A lysine near the end of a helix stands out on this face of the target, large ribosomal subunit protein eL18 from the Asgard group. Three side chains of the starting 67-residue minibinder converge on it, using its charge, its long flank and its backbone.

Target sequence: MPKPTGPSDPITVALIRDLRKKNAADKKHNFWNVLSKKLGKPRRIRPAINLSKISRHARKGELVVVPGKVLASGEINGSFTVAALNFSEVAKEKITKAGGKAITLRDLMELPATELKRVRILA

Starting binder: HEKERIADRIYNRIFRISERIMRRIRRLLMRNPKLSKREARRMYLRIKLRMQDLMTRIRKILEALAQ

The predicted pose of the binder on its target:
């Protein structure tokens, strides 16, 4: 019998709660709801994506949002702002070295609305 | 090519130092009883973005010196 389980870690649970509150307050952006749902999936707790995937899929000017961990494999070929649940230290190094920004999903909730115009969720 | 490798090594070391500094700043802000948790997170984000801008400037300087 499959057990319906979400994340049990209190930090992620609090983050999902706060994303749902942000979604209710910010009706202009639907991605808060999408993000909370992706973080609530228990079996694939968090996707882990490499910098090469960001390079292949992100377009200039987009804010890249990852509902999981960013790994350092590959290279990043542009200056992107990347928001993720977590980064390896080397991934942060490479993003910043390319002129981009590495922030957390909690940081994302504190960004001004002007930074949220073009969001791409990569999973 | 040797100059570029040295510049990369210096950048990476400075970046790791900056990350240690940011962790200490986070602890200081999050433990401050005069700040709400939201205020502390907002201040931390502001400082983080400015630190990452500084690291971008350092990379550009090191690349120019490596030419």
């Amino acid at each position: 019998m499959p057990k319906p389980t979400g994340p049990s870690d209190p930090i992620t649970v609090a983050l999902i709660r706060d994303l749902r509150k942000k979604n209710a307050a910010d009706k202009k952006h639907n991605f808060w709801n999408v993000l909370s749902k992706k973080l609530g999936k228990p079996r694939r707790i968090r996707p882990a994506i490499n910098l090469s995937k960001i390079s292949r899929h992100a377009r200039k000017g987009e804010l890249v949002v990852v509902p999981g961990k960013v790994l350092a494999s590959g290279e990043i070929n542009g200056s992107f702002t990347v928001a993720a649940l977590n980064f390896s230290e080397v991934a942060k190094e490479k993003i910043t070295k390319a002129g981009g920004k590495a922030i957390t999903l909690r940081d994302l909730m504190e960004l001004p609305a002007t930074e949220l115009k073009r969001v791409r969720i990569l999973a | 090519h040797e100059k570029e490798r040295i510049a990369d090594r210096i950048y990476n070391r400075i970046f790791r130092i900056s990350e240690r500094i940011m962790r200490r700043i986070r602890r200081l802000l999050m433990r401050n009883p005069k700040l709400s948790k939201r205020e502390a997170r907002r201040m931390y984000l502001r400082i983080k973005l400015r630190m990452q801008d500084l690291m971008t400037r350092i990379r550009k300087i090191l690349e120019a010196l490596a030419q």

Every structure and binding verdict here comes from computation rather than experiment. Residues mentioned with numbers of 89 and above belong to the target, and the rest to the binder.

That lysine is target Lys97. Binder helix 1 lies against it and its neighbours Lys92, Glu93 and Thr96. Binder helix 2 reaches from Lys97 across the Gly99 loop and the Lys101 strand to acidic Asp107 and Glu110. Each trial modifies the baseline, meaning the best design so far.

With the starting design as the baseline, Q52L+R59T sharply lowers predicted affinity. Binder Gln52 packs against target Lys101 and hydrogen-bonds to the Ala102 backbone, while Arg59 bonds to the Lys97 backbone. Leucine cannot make such a bond, and threonine is much shorter than arginine. The variant has no reliable modelled pose, so blaming these lost bonds is an inference.

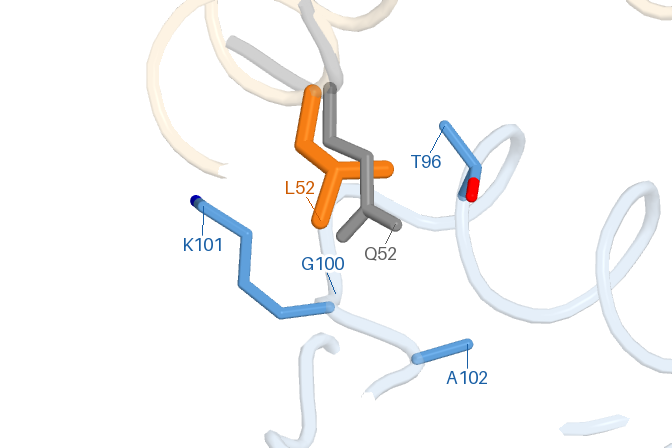
Q52L laid onto the earlier pose near target Lys101 and Ala102, with the old side chain gray, the new one orange and target residues blue. In every panel, a dashed line is a polar contact in that particular model; the text follows the consensus of the predictions, so the two can differ.

With F15S+R59K in place, the binder is predicted to fall far below the baseline. Binder Phe15 covers target Lys92, Glu93 and Thr96, a surface probably too broad for serine. The model cannot place this variant confidently, and the two replacements' effects remain entangled.

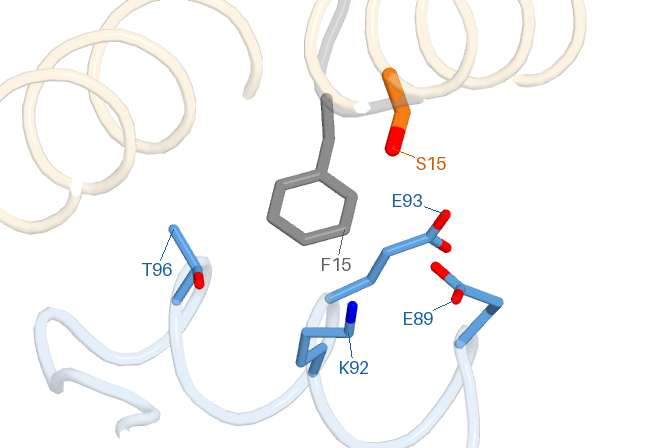
F15S beside target Lys92, Glu93 and Thr96.

T56Y+E63R: a better binder, by prediction. Thr56 touches only target Gly99, whereas Tyr56 spreads over Lys97, Ala98 and Gly99, and binder Gln52 gains packing against Thr96. Position 63 has no lasting target contact before or after, although its charge reverses. Either replacement could be responsible, and both enter the baseline.

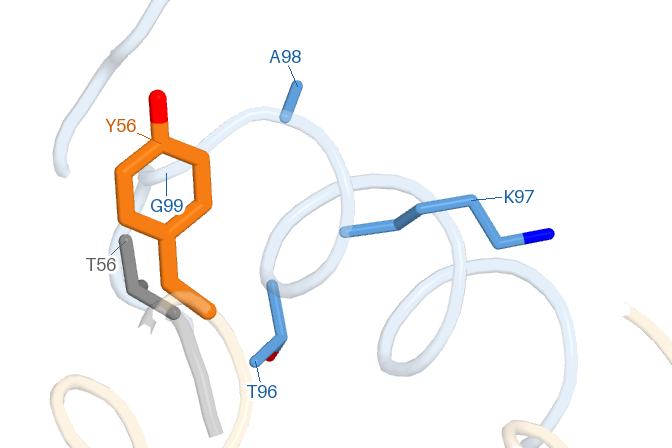
T56Y beside target Lys97, Ala98 and Gly99.

My read on Q52W+R59D is a large loss in predicted affinity. No dependable pose emerges. Bulky tryptophan may be unable to reproduce the bond from Gln52 to the target's Ala102 backbone, and aspartate lacks the long chain that Arg59 rests against Lys97.

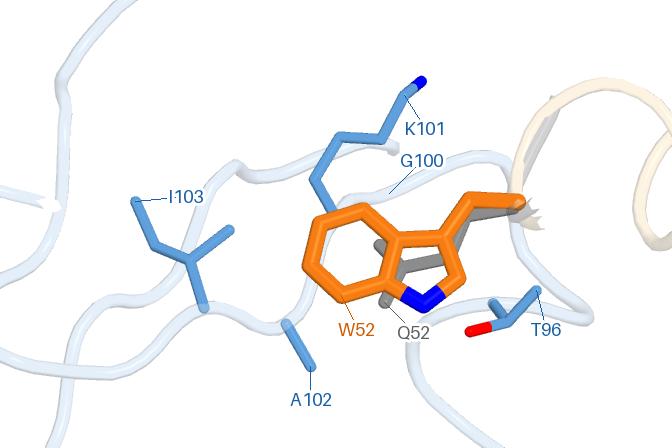
Q52W laid onto the earlier pose near target Thr96, Lys101 and Ala102.

Relative to the baseline, F15W+Y56Q greatly lowers modelled affinity. Trp15 keeps phenylalanine's partners, and Gln56 trades packing against target Lys97 and Ala98 for Thr96 contact and backbone bonds to Gly99 and Gly100. Elsewhere, binder Leu45 loses Leu111 and Gln52 loses Thr96. The larger ring may shift the binder, but these contacts do not readily explain so large a drop.

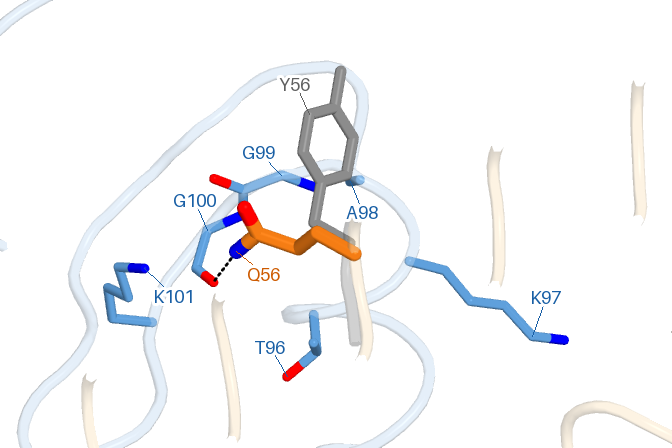
Y56Q beside target Thr96, Gly99 and Gly100.

With M22L+R59A in place, the binder is expected to outperform the baseline. Arg59 by now holds its positive charge near target Lys97. Alanine keeps the packing without that charge, while binder Asp8 regains its Lys97 salt bridge and Tyr11 gains packing and a backbone bond with Glu93. Relief of repulsion is plausible, though Leu22, away from the interface, could also contribute. Both replacements carry forward.

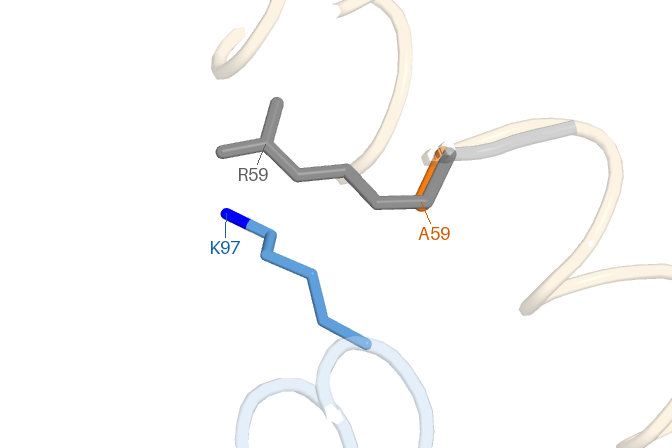
R59A beside target Lys97.

K37P+Y56G: no real change in predicted binding. Position 37 stays clear of the target. Glycine gives up the ring's packing against target Ala98 and Gly99 and only grazes the surface, while binder Tyr11 moves a hydrogen bond from Glu93 to Thr96. The ring at 56 therefore seems dispensable. Neither replacement is kept.

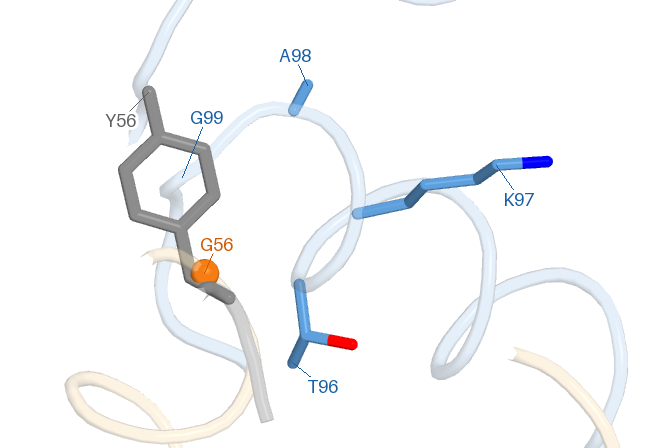
Y56G beside target Thr96, Ala98 and Gly99.

For Y11R+R38T, the prediction points to a loss in affinity. Binder Tyr11 packs against target Glu93 and Lys97 and bonds to both backbones. Arginine offers a salt bridge to Glu93 but brings like charge to Lys97, and the bridge from Asp8 disappears. A new ion pair may thus cost more than it earns. Position 38 merely brushes Glu110 either way, making position 11 the likelier cause.

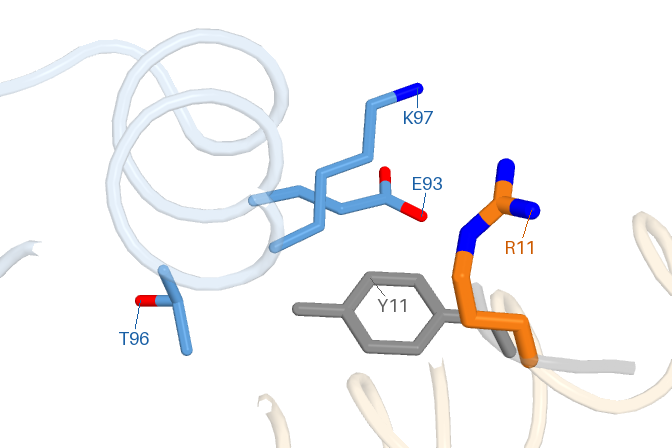
Y11R beside target Glu93, Thr96 and Lys97.

Against the baseline, Q52I+Y56R lowers computed affinity steeply. Ile52 still touches target Lys101 but loses Thr96 and the Ala102 backbone bond. Arg56 bonds to the Gly99 backbone, yet sits near positive Lys101, which loses contact with binder Leu49. Both the missing bond and repulsion could matter.

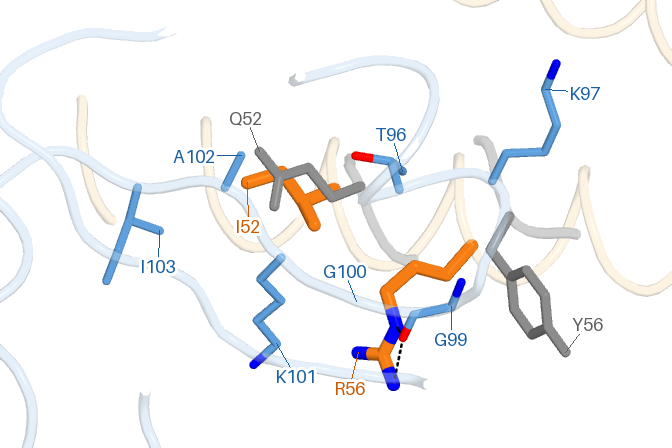
Q52I+Y56R near target Gly99, Lys101 and Ala102.

Carrying Y11F+Y56G, the binder roughly matches the baseline in the model. Phe11 retains packing against target Lys97 but loses Glu93 and tyrosine's hydrogen bonds, and Gly56 again makes scant contact. This suggests that the ring at 11 matters more than its hydroxyl. The baseline stands.

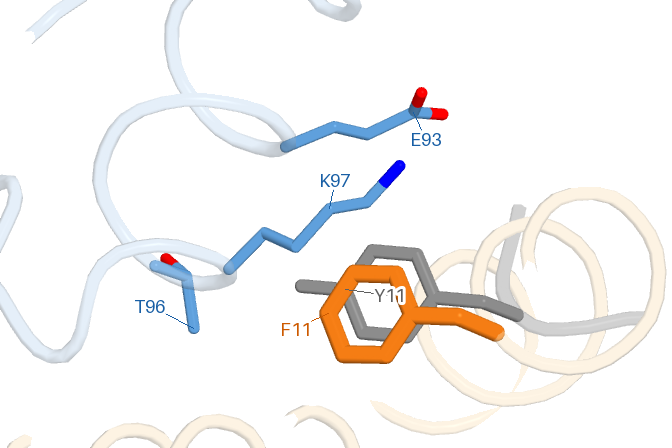
Y11F beside target Glu93, Thr96 and Lys97.

Y11E+F15R: a far worse binder, as computed. Glu11 hardly reaches target Lys97, and Arg15 replaces broad packing with a hydrogen bond to Thr96. The salt bridges from binder Asp8 to Lys97 and Glu19 to Lys92 also vanish. Although this target helix is highly charged, it appears to favor rings lying across the carbon portions of its side chains.

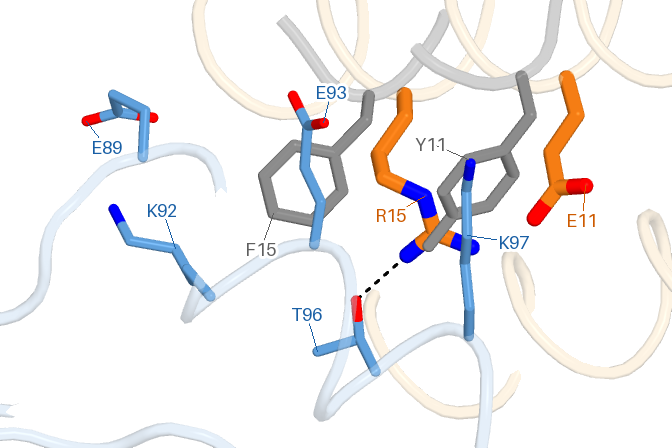
Y11E+F15R near target Lys92, Glu93, Thr96 and Lys97.

I read Y11R+F15H as a large predicted loss in affinity. Arg11 again pairs with target Glu93 while crowding Lys97 with positive charge, and Asp8 loses its bridge. His15 reaches Lys92 and Glu93 but misses Thr96. The drop exceeds that of Y11R+R38T, hinting that a smaller, more polar ring serves position 15 poorly.

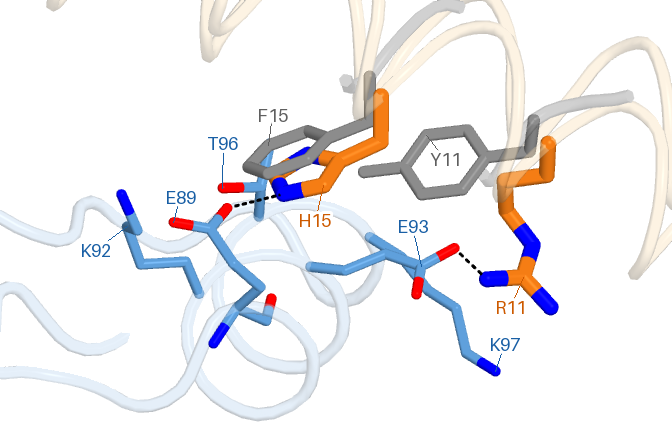
Y11R+F15H near target Lys92, Glu93, Thr96 and Lys97.

Compared with the baseline, N12S+Y56G raises predicted affinity. Binder Asn12 simply rests against target Glu93, whereas serine hydrogen-bonds to it. Gly56 sheds the ring's packing, and Tyr11 again bonds to Thr96. Since both earlier pairs containing Y56G are neutral, serine is the likelier source of the gain, though it is never tested alone. Both replacements join the baseline.

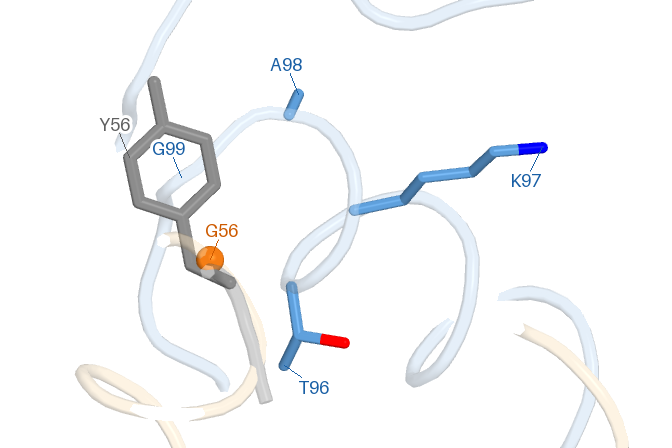
Y56G near target Thr96, Lys97, Ala98 and Gly99.

With K48Y+D53W in place, the binder is modelled to underperform the baseline badly. Tyr48 exchanges lysine's salt bridge with target Asp107 for packing and a backbone bond at Ala102. Asp53 only skims Lys101, and tryptophan finds no stable partner. Losing the bridge is a plausible cost, but the bulky Trp53 may share the blame.

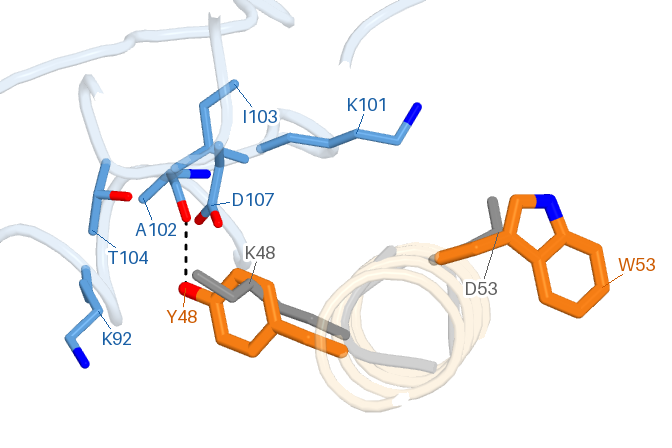
K48Y+D53W near target Lys101, Ala102 and Asp107.

Y11W+E39Q: essentially unchanged binding, by prediction. Trp11 packs against target Glu93, Thr96 and Lys97 without tyrosine's hydrogen bonds, and position 39 remains out of steady contact. This again suggests that several aromatic rings can serve at 11. Neither replacement is retained.

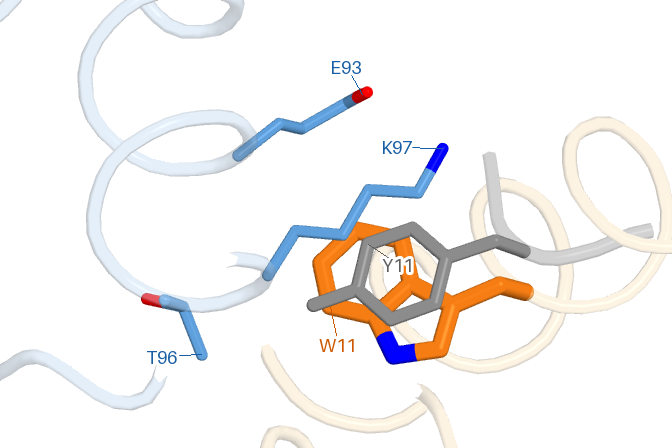
Y11W beside target Glu93, Thr96 and Lys97.

My read on S12I+L49F is a loss in expected affinity. Ile12 touches target Glu93 but cannot hydrogen-bond to it. Phe49 extends leucine's Lys101 contact to Ile103 and Leu111, so wider contact does not guarantee improvement. The result fits a useful serine bond, although an awkward fit at 49 is also possible.

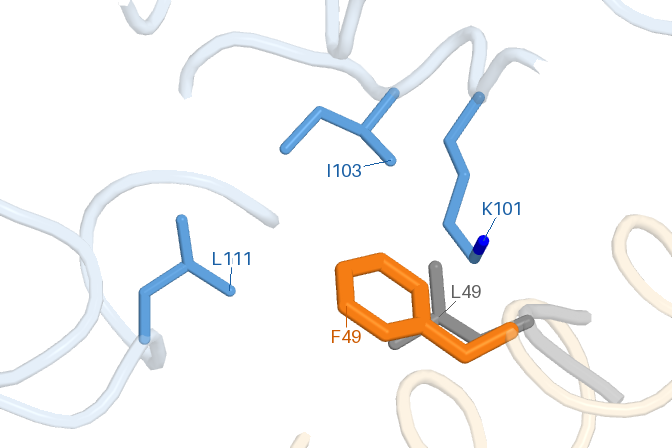
L49F beside target Lys101, Ile103 and Leu111.

The best design overall comes from the N12S+Y56G trial. It differs from the start by N12S+M22L+T56G+R59A+E63R and is predicted to bind far better, with a confidently modelled interface.

Final binder: HEKERIADRIYSRIFRISERILRRIRRLLMRNPKLSKREARRMYLRIKLRMQDLMGRIAKILRALAQ

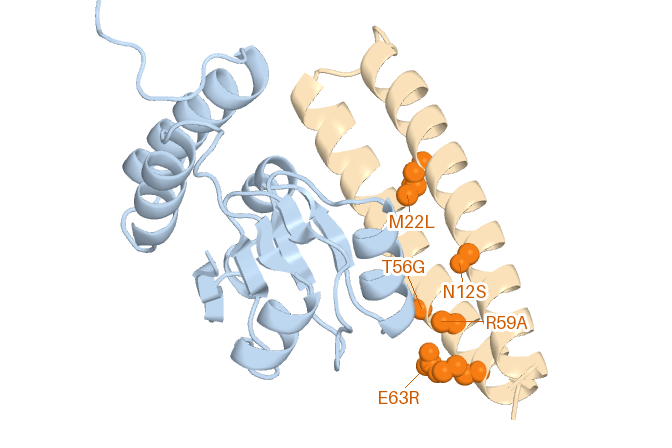
The final complex, with the target pale blue, the binder pale orange and side chains that differ from the start as orange spheres.

On binder helix 1, the predictions favor aromatic cover for the target surface from Lys92 to Lys97: phenylalanine at 15, and tyrosine, phenylalanine or tryptophan at 11. Polar partners surround these rings, with Ser12 bonding to target Glu93, Asp8 pairing with Lys97 and Glu19 with Lys92.

On helix 2, they favor Gln52 for the target's Ala102 backbone and Lys48 for Asp107. The best design also keeps leucines at 45 and 49 for packing and arginines at 38 and 42 facing Glu110, while small residues suffice at 56 and 59. Because the replacements come in pairs, individual preferences remain inferences. With that caution, the predictions argue against trading the rings for charged or small polar side chains, making positions 12 or 52 hydrophobic, or placing positive charge next to the side chains of target Lys97 and Lys101.